Antibody variants against a DUF5753 domain-containing protein

The target is a DUF5753 domain-containing protein: MNTWATWTTQGVLAGHGGVRTVEVGVITGDLTLHTMWIDGEARLTVQYSGALDWFTVEGSPVPAADEATAREVHQRMVEAVKTGGGATAPAQG

The starting antibody Fv, numbered sequentially along each chain, is: VH: QITLKESGPTLVKPTQTLTLTCTFSGFSLDDLLYIVSWIRQPPGKALEWLASINYAHLEFNNPSLKSRLTVTKDTSKNQVVLTMTNMDPVDTATYYCARAGYLAKDDNALDVWGQGTLVTVSS VL: DIQMTQSPSSLSTSVGDRVTITCRASQGISKMLAWYQQKPGKAPKLLIYAASNLQSGVASRFSGSGSGTDFTFTISSLQPEDVATYFCQQTYSHLYTFGQGTKLEIK

Predicted structure:
Amino acid sequence: MNTWATWTTQGVLAGHGGVRTVEVGVITGDLTLHTMWIDGEARLTVQYSGALDWFTVEGSPVPAADEATAREVHQRMVEAVKTGGGATAPAQG
Amino acid sequence: QITLKESGPTLVKPTQTLTLTCTFSGFSLDDLLYIVSWIRQPPGKALEWLASINYAHLEFNNPSLKSRLTVTKDTSKNQVVLTMTNMDPVDTATYYCARAGYLAKDDNALDVWGQGTLVTVSS
Amino acid sequence: DIQMTQSPSSLSTSVGDRVTITCRASQGISKMLAWYQQKPGKAPKLLIYAASNLQSGVASRFSGSGSGTDFTFTISSLQPEDVATYFCQQTYSHLYTFGQGTKLEIK
């Protein structure tokens, strides 16, 4: 019931066109991705690596029934950011 | 300089409650990158994970310990507190706090450990 | 729970030898495995994370490989200061589990 999981991947070099965020639009460069899985959903955030501010990835939260699904969502988000093109959260796991 | 240090009693009688404090510096547990975990090691035996706590004050406890565990944090003091009820001689172990987070990249590898404190449970 | 089985339980070898320790997970864990060194009376020290990445400040003679269920930890040329117990940990699940350890001695 109070089970949660988190994943952080730093040093993600965004592809051309970057990743879309709710708060500041598209960001690119050297990014750090963070996912919190809780309450049946994966909540995805991103920062410029080493910065203090975190931004919400567009399309977050993503439904995820279990930890393994949420991890896959995180990994797909990492790959989507590397591809760029205004990446958004994967539709679901 | 990232450090963690465990403090608390070194001798506990059976049935008593153990309270251990992990005091840390060089990072903030309000930072969503970091998780602090409690791990124990009975003499000569394998490590066993007890509990974790994250930036959102969410604890996650080892289900095998039958909810004997409570973990809380005080961000203003950079402290995490483990409470373990109904102690038994089999709980004799060295207790560690450790950090997972940003420096461990991709997952929850424990990149900084406290020195550990031996807790002996005997009458 | 994801069970971690380590082999061998102990190993005695000579300075300069290549050391190999294996760890097997009871289910696929991708590359989500860490290796630790623990000297007597001391806290564990992270050597390798994500199966193959060397932690900052760790000597290059230490390495790791593997994915899925089977993982290998290697010391390319054993040094006297490497006398310790080594153990793996899966980081795939936040319900962490550890291998039982491999005690390494120099004969």
């Amino acid at each position: 019931m109070n089970t949660w999981a988190t994943w952080t991947t730093q040093g993600v070099l965004a592809g051309h066109g970057g990743v879309r965020t709710v708060e500041v639009g598209v960001i690119t460069g050297d990014l750090t991705l963070h996912t919190m899985w809780i309450d049946g959903e994966a909540r995805l955030t991103v920062q410029y690596s080493g910065a203090l501010d975190w931004f919400t990835v567009e399309g977050s939260p993503v439904p995820a029934a279990d930890e393994a699904t949420a991890r896959e969502v995180h990994q797909r988000m990492v790959e989507a950011v590397k591809t760029g093109g205004g990446a958004t959260a994967p539709a679901q796991g | 300089q990232i450090t963690l240090k465990e403090s608390g009693p070194t001798l506990v009688k059976p049935t008593q409650t153990l309270t251990l404090t992990c005091t840390f510096s060089g990072f903030s547990l309000d930072d969503l990158l970091y998780i602090v975990s409690w791990i124990r090691q009975p003499p000569g035996k394998a490590l066993e994970w007890l509990a974790s706590i994250n930036y959102a004050h969410l604890e996650f406890n080892n289900p095998s310990l039958k909810s004997r565990l409570t973990v809380t944090k005080d961000t203003s003091k950079n402290q995490v507190v483990l409470t373990m009820t109904n102690m038994d001689p089999v709980d004799t172990a060295t207790y560690y706090c450790a950090r997972a987070g940003y420096l461990a990249k991709d997952d929850n590898a424990l990149d900084v450990w406290g020195q550990g404190t031996l807790v002996t449970v005997s009458s | 729970d994801i069970q971690m089985t380590q082999s061998p339980s102990s190993l005695s070898t000579s300075v300069g030898d290549r050391v190999t320790i294996t760890c097997r997970a009871s289910q696929g864990i991708s590359k989500m495995l860490a290796w630790y060194q623990q000297k007597p009376g001391k806290a564990p020290k992270l050597l390798i994370y994500a199966a193959s990445n060397l932690q900052s400040g760790v000597a290059s003679r230490f390495s790791g490989s593997g994915s899925g269920t089977d993982f290998t930890f290697t010391i390319s040329s054993l040094q006297p200061e490497d006398v310790a117990t080594y153990f793996c940990q899966q980081t795939y699940s936040h319900l962490y589990t550890f291998g039982q350890g491999t005690k390494l001695e120099i004969k």

All the structures and binding effects described here are computed, and none has been measured.

The first variant is heavy L33S, in CDR-H1, where the leucine rests against target T8. Predicted binding is about the same, and the starting design remains the running best. The serine only grazes T8, which suggests that the leucine's contact there contributes little.

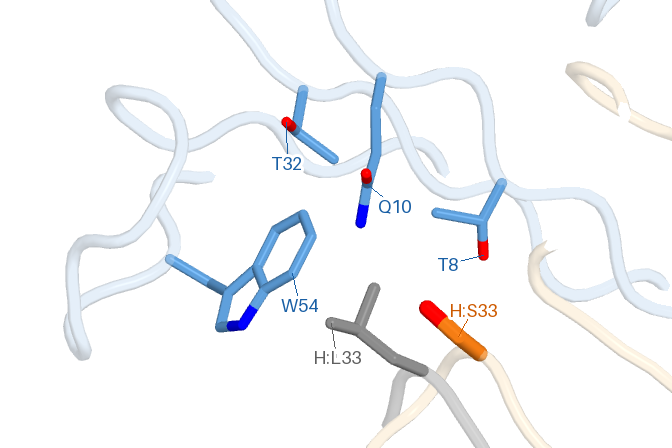
Heavy L33S beside target T8, Q10, T32 and W54, with the old side chain in gray, the new one in orange and target residues in blue. These views use one predicted model apiece and draw its polar contacts as dashes; the text goes by what most predictions agree on, which may be fewer bonds.

Heavy L58W changes a CDR-H2 leucine that lies against target W4, M36 and I38 and makes a backbone hydrogen bond to W4. The variant ranks far worse. The calculation cannot place it on the target with confidence, so there are no new contacts to interpret. An indole may simply be too bulky for the space among these three hydrophobic side chains.

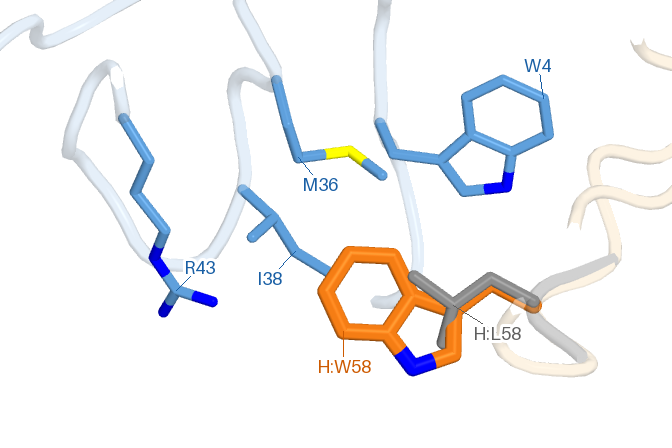
Heavy L58W, laid onto the earlier design's pose, with target W4, M36, I38 and R43.

In the same loop, heavy Y55L replaces a tyrosine that leans on target M36. This mutation is strongly disfavored by the calculation. Again no reliable binding geometry emerges. Since leucine is also hydrophobic, the tyrosine probably supplies something more specific, such as its reach, its flat ring or its hydroxyl.

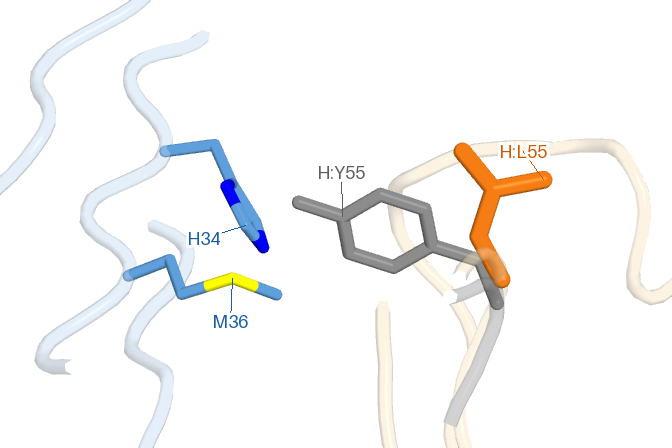
Heavy Y55L with target H34 and M36.

Heavy L32P alters the CDR-H1 residue that sits against target H34 and W54. Predicted binding is stronger, and this variant becomes the running best. The proline keeps both partners, while elsewhere light Y92 gains packing against target A68 and light H94 against target E67. Proline restricts the backbone while still offering a nonpolar surface, so it may hold the loop in a shape that seats the whole antibody better.

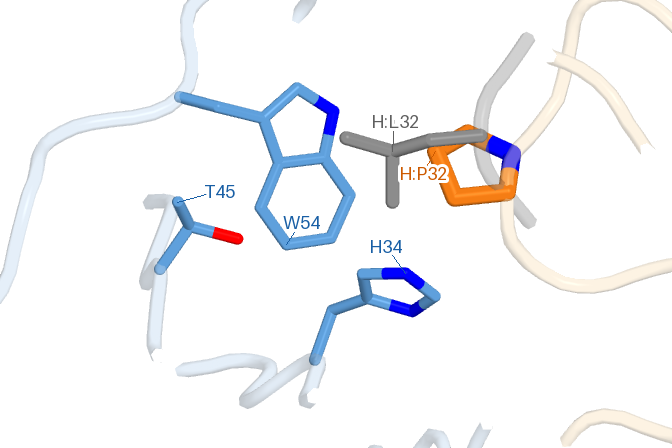
Heavy L32P with target H34, T45 and W54.

On that background, heavy F60L replaces a CDR-H2 phenylalanine in contact with target T3 and W4. It ranks better and is carried forward with heavy L32P. In this model the leucine touches only W4, so added contacts do not explain the gain. A smaller, more flexible side chain may fit more comfortably beside the tryptophan.

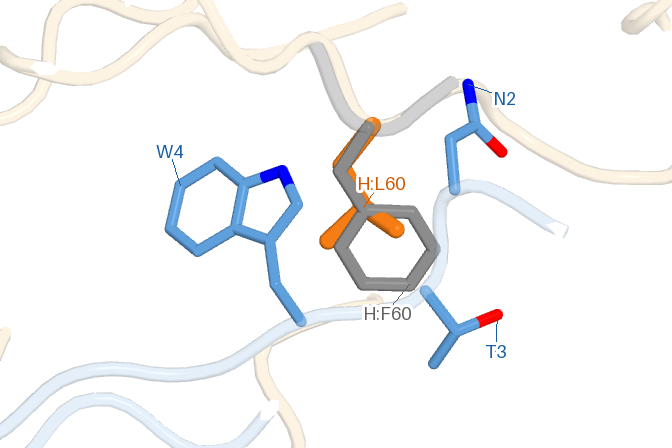
Heavy F60L with target N2, T3 and W4.

Heavy N108R is in CDR-H3, where the asparagine hydrogen-bonds to the backbone of target T6. Predicted binding is much weaker, and the asparagine stays. The arginine keeps that bond and adds one to the T6 side chain, and heavy Y102 picks up target T8, but light H94 loses its packing against target W7. The likely reading is that fitting a long, charged residue here costs more than an extra hydrogen bond returns.

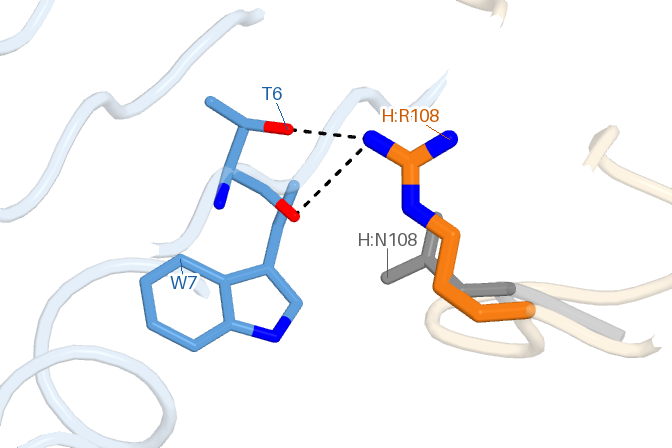
Heavy N108R with target T6 and W7.

Light H94M changes a CDR-L3 histidine that nestles against target W4, A5, W7 and E67. The histidine also hydrogen-bonds to the target T6 backbone, and to E67 through both its side chain and its backbone. The variant ranks about level with the running best and is not kept. Methionine retains the packing against W4 and A5 and the backbone bond to E67, but the other contacts go, as does the backbone bond from heavy L58 to W4. Perhaps burying a long nonpolar side chain makes up for the missing polar interactions.

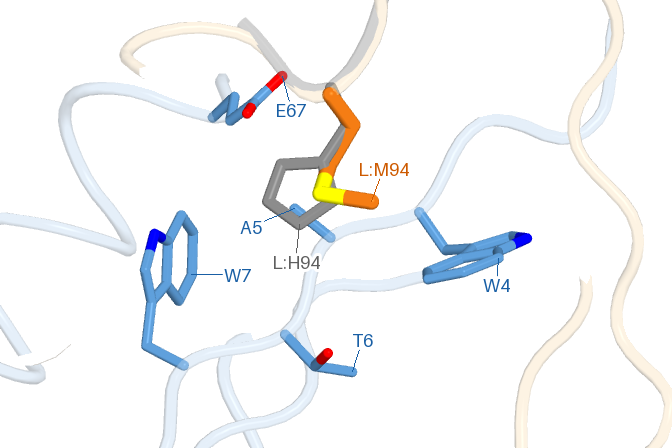
Light H94M with target W4, A5, T6, W7 and E67.

Light H94T replaces the same histidine, with its contacts to target W4 through W7 and to E67. The calculation strongly disfavors it. Threonine keeps the backbone bond to E67 and forms a hydrogen bond to the W4 backbone, but it packs only against A5. Methionine gives up the histidine's side-chain hydrogen bonds without an evident penalty, so the trouble is more plausibly that a short, beta-branched residue leaves the site underfilled.

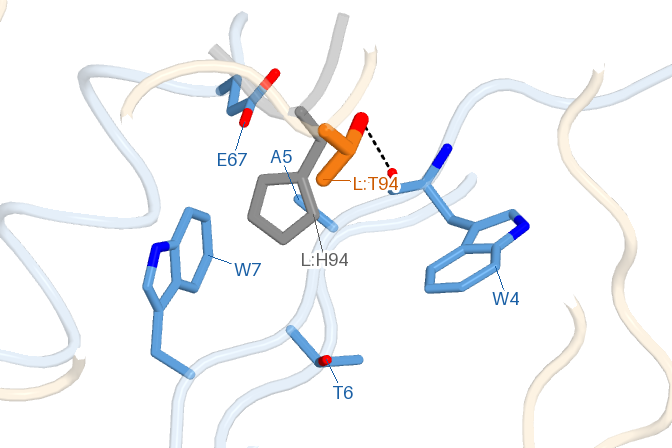
Light H94T with target W4, A5, T6, W7 and E67.

Heavy L33M returns to the CDR-H1 leucine, which in the running best touches target Q10 as well as T8. The mutation is favored by the calculation and joins heavy L32P/F60L in the running best. Methionine has the same partners, so the difference may lie in how closely a longer, unbranched chain follows the surface of this target strand. That would fit the earlier serine result, if leucine never sat well enough here to be missed.

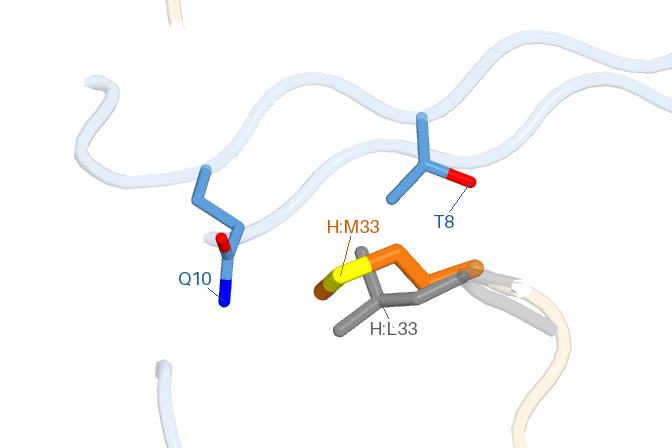
Heavy L33M with target T8 and Q10.

In CDR-H3, heavy Y102L replaces a tyrosine that by now only brushes target Q10. Predicted binding is essentially unchanged, and the tyrosine is retained. The leucine makes no persistent contact with the target, as might be expected of a position on the fringe of the interface.

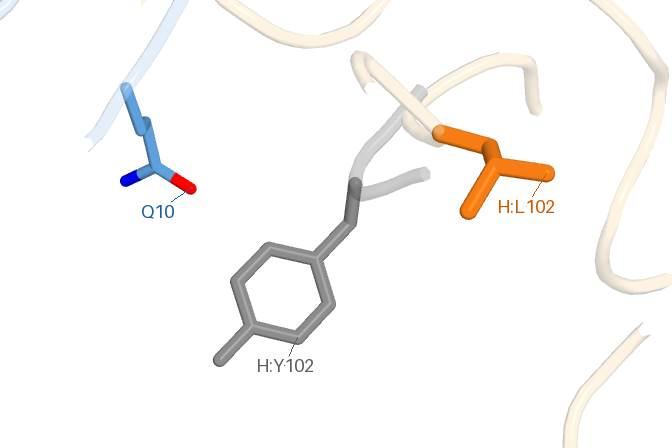
Heavy Y102L with target Q10.

Light S93E changes a CDR-L3 serine in glancing contact with target E67. The calculation has no clear preference, so the running best stands. The glutamate is just as marginally in touch with E67. Two acidic side chains could repel each other, but presumably these stay far enough apart, or well enough solvated, for it to matter little.

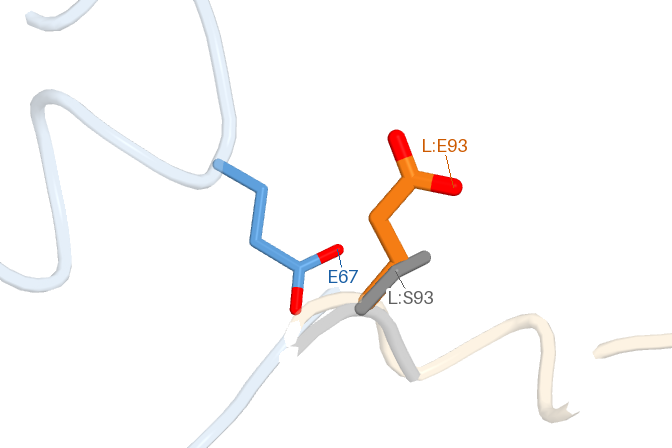
Light S93E with target E67.

Heavy Y55R replaces the CDR-H2 tyrosine, which in the running best lies against target H34 and M36 and hydrogen-bonds to H34. The variant ranks far worse. Arginine finds no stable partner on the target, and a new contact between heavy D106 and target W7 does not compensate. Length and hydrogen-bonding capacity alone appear insufficient, and the surface formed by H34 and M36 may need a neutral aromatic ring.

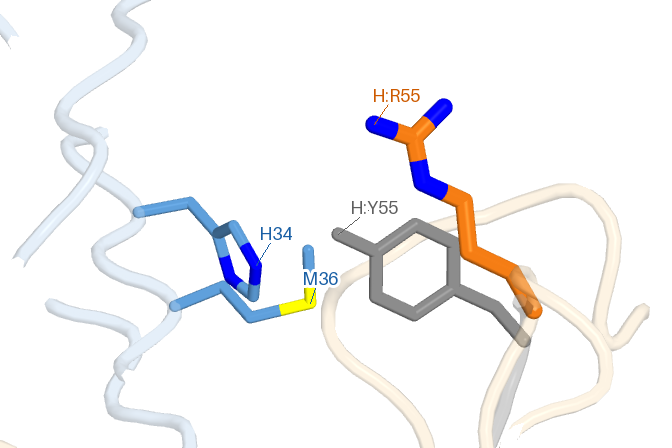
Heavy Y55R with target H34 and M36.

Heavy I35Q alters a CDR-H1 isoleucine that abuts target W4. Predicted binding is weaker, and the mutation is dropped. The glutamine still touches W4 and adds a hydrogen bond to target T6. An amide has to shed water to sit beside a tryptophan in an interface, and the new bond probably does not repay that cost.

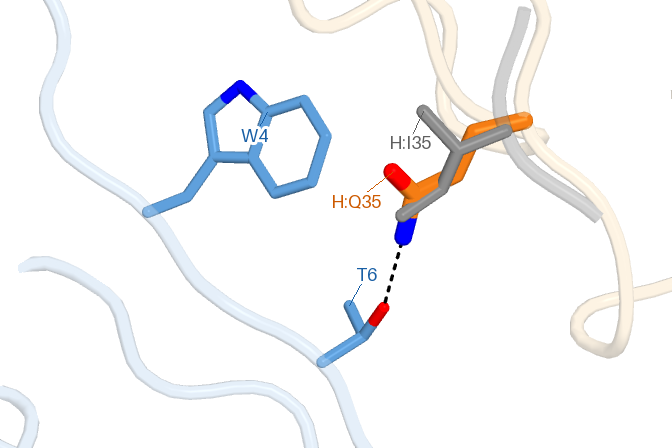
Heavy I35Q with target W4 and T6.

Heavy L58V shortens the leucine that spans target W4, M36 and I38 and bonds to W4 through its backbone. It is disfavored by the calculation. Valine preserves the backbone bond and the contacts with W4 and I38 but no longer reaches M36, while heavy L60 and light L95 both come against target N2. The gap left at M36 is the likely cost. Taken with the tryptophan variant, this suggests a site closely matched to the size of leucine.

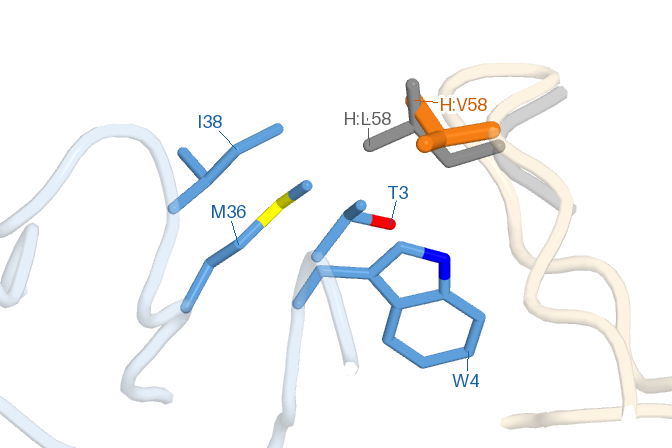
Heavy L58V with target T3, W4, M36 and I38.

Heavy Y55L now comes on the heavy L32P/L33M/F60L background, where the tyrosine hydrogen-bonds to target H34 and packs against both H34 and M36. Predicted binding is far weaker than for the running best. The leucine holds no steady contact with the target. The same mutation thus fares badly on both backgrounds, which supports the idea that a shorter aliphatic side chain cannot stand in for the phenol ring.

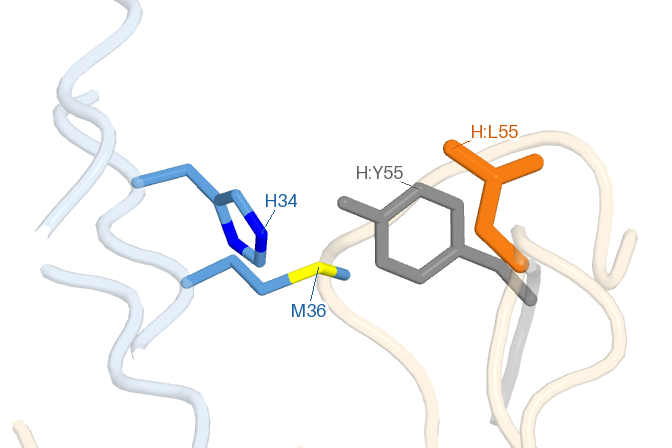
Heavy Y55L with target H34 and M36.

The best design overall is heavy L32P/L33M/F60L, with the light chain unchanged. It ranks far better than the start, and its interface is predicted with confidence. In this model heavy L60 touches target T3 as well as W4, so the earlier loss of the T3 contact is unlikely to be why leucine is favored.

Its sequence is: VH: QITLKESGPTLVKPTQTLTLTCTFSGFSLDDPMYIVSWIRQPPGKALEWLASINYAHLELNNPSLKSRLTVTKDTSKNQVVLTMTNMDPVDTATYYCARAGYLAKDDNALDVWGQGTLVTVSS VL: DIQMTQSPSSLSTSVGDRVTITCRASQGISKMLAWYQQKPGKAPKLLIYAASNLQSGVASRFSGSGSGTDFTFTISSLQPEDVATYFCQQTYSHLYTFGQGTKLEIK

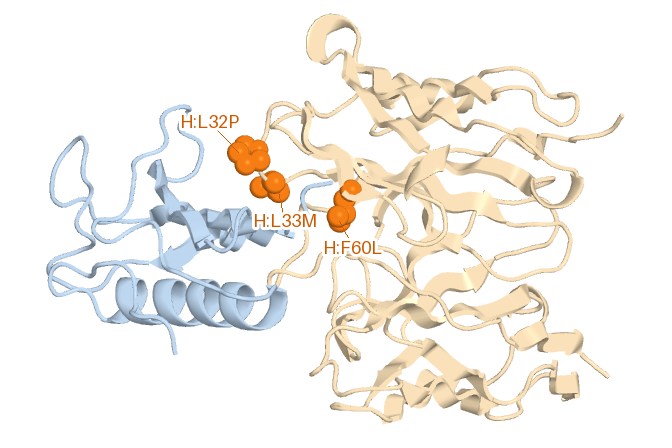
The whole final complex, with the target in pale blue, the antibody in pale orange and the side chains of heavy L32P/L33M/F60L as orange spheres.

What the predictions favor against this target is, first, a close hydrophobic fit around target W4 and the nearby H34, M36 and I38. That means isoleucine over glutamine at heavy 35, leucine over phenylalanine at heavy 60, and leucine over either valine or tryptophan at heavy 58, with heavy L58 and E59 making backbone hydrogen bonds to W4. Heavy 55 is best left as tyrosine, covering target H34 and M36 and hydrogen-bonding to the histidine. In CDR-H1, the calculation prefers proline at heavy 32, against target H34 and W54, and methionine at heavy 33, along target T8 and Q10.

Around target A5 through W7 and E67, the predictions favor a compact asparagine at heavy 108 and a side chain large enough to fill the site at light 94, where histidine and methionine do about equally well. Heavy D106 on target T9, and light M32 and Y92 on target R71, also belong to the modelled interface, though no variant tests them. Heavy 102 and light 93 tolerate the substitutions tried. The changes to avoid are leucine or arginine at heavy 55, a short side chain at light 94, a different size at heavy 58, and polar or charged replacements such as heavy I35Q and N108R, which each add a hydrogen bond yet weaken predicted binding.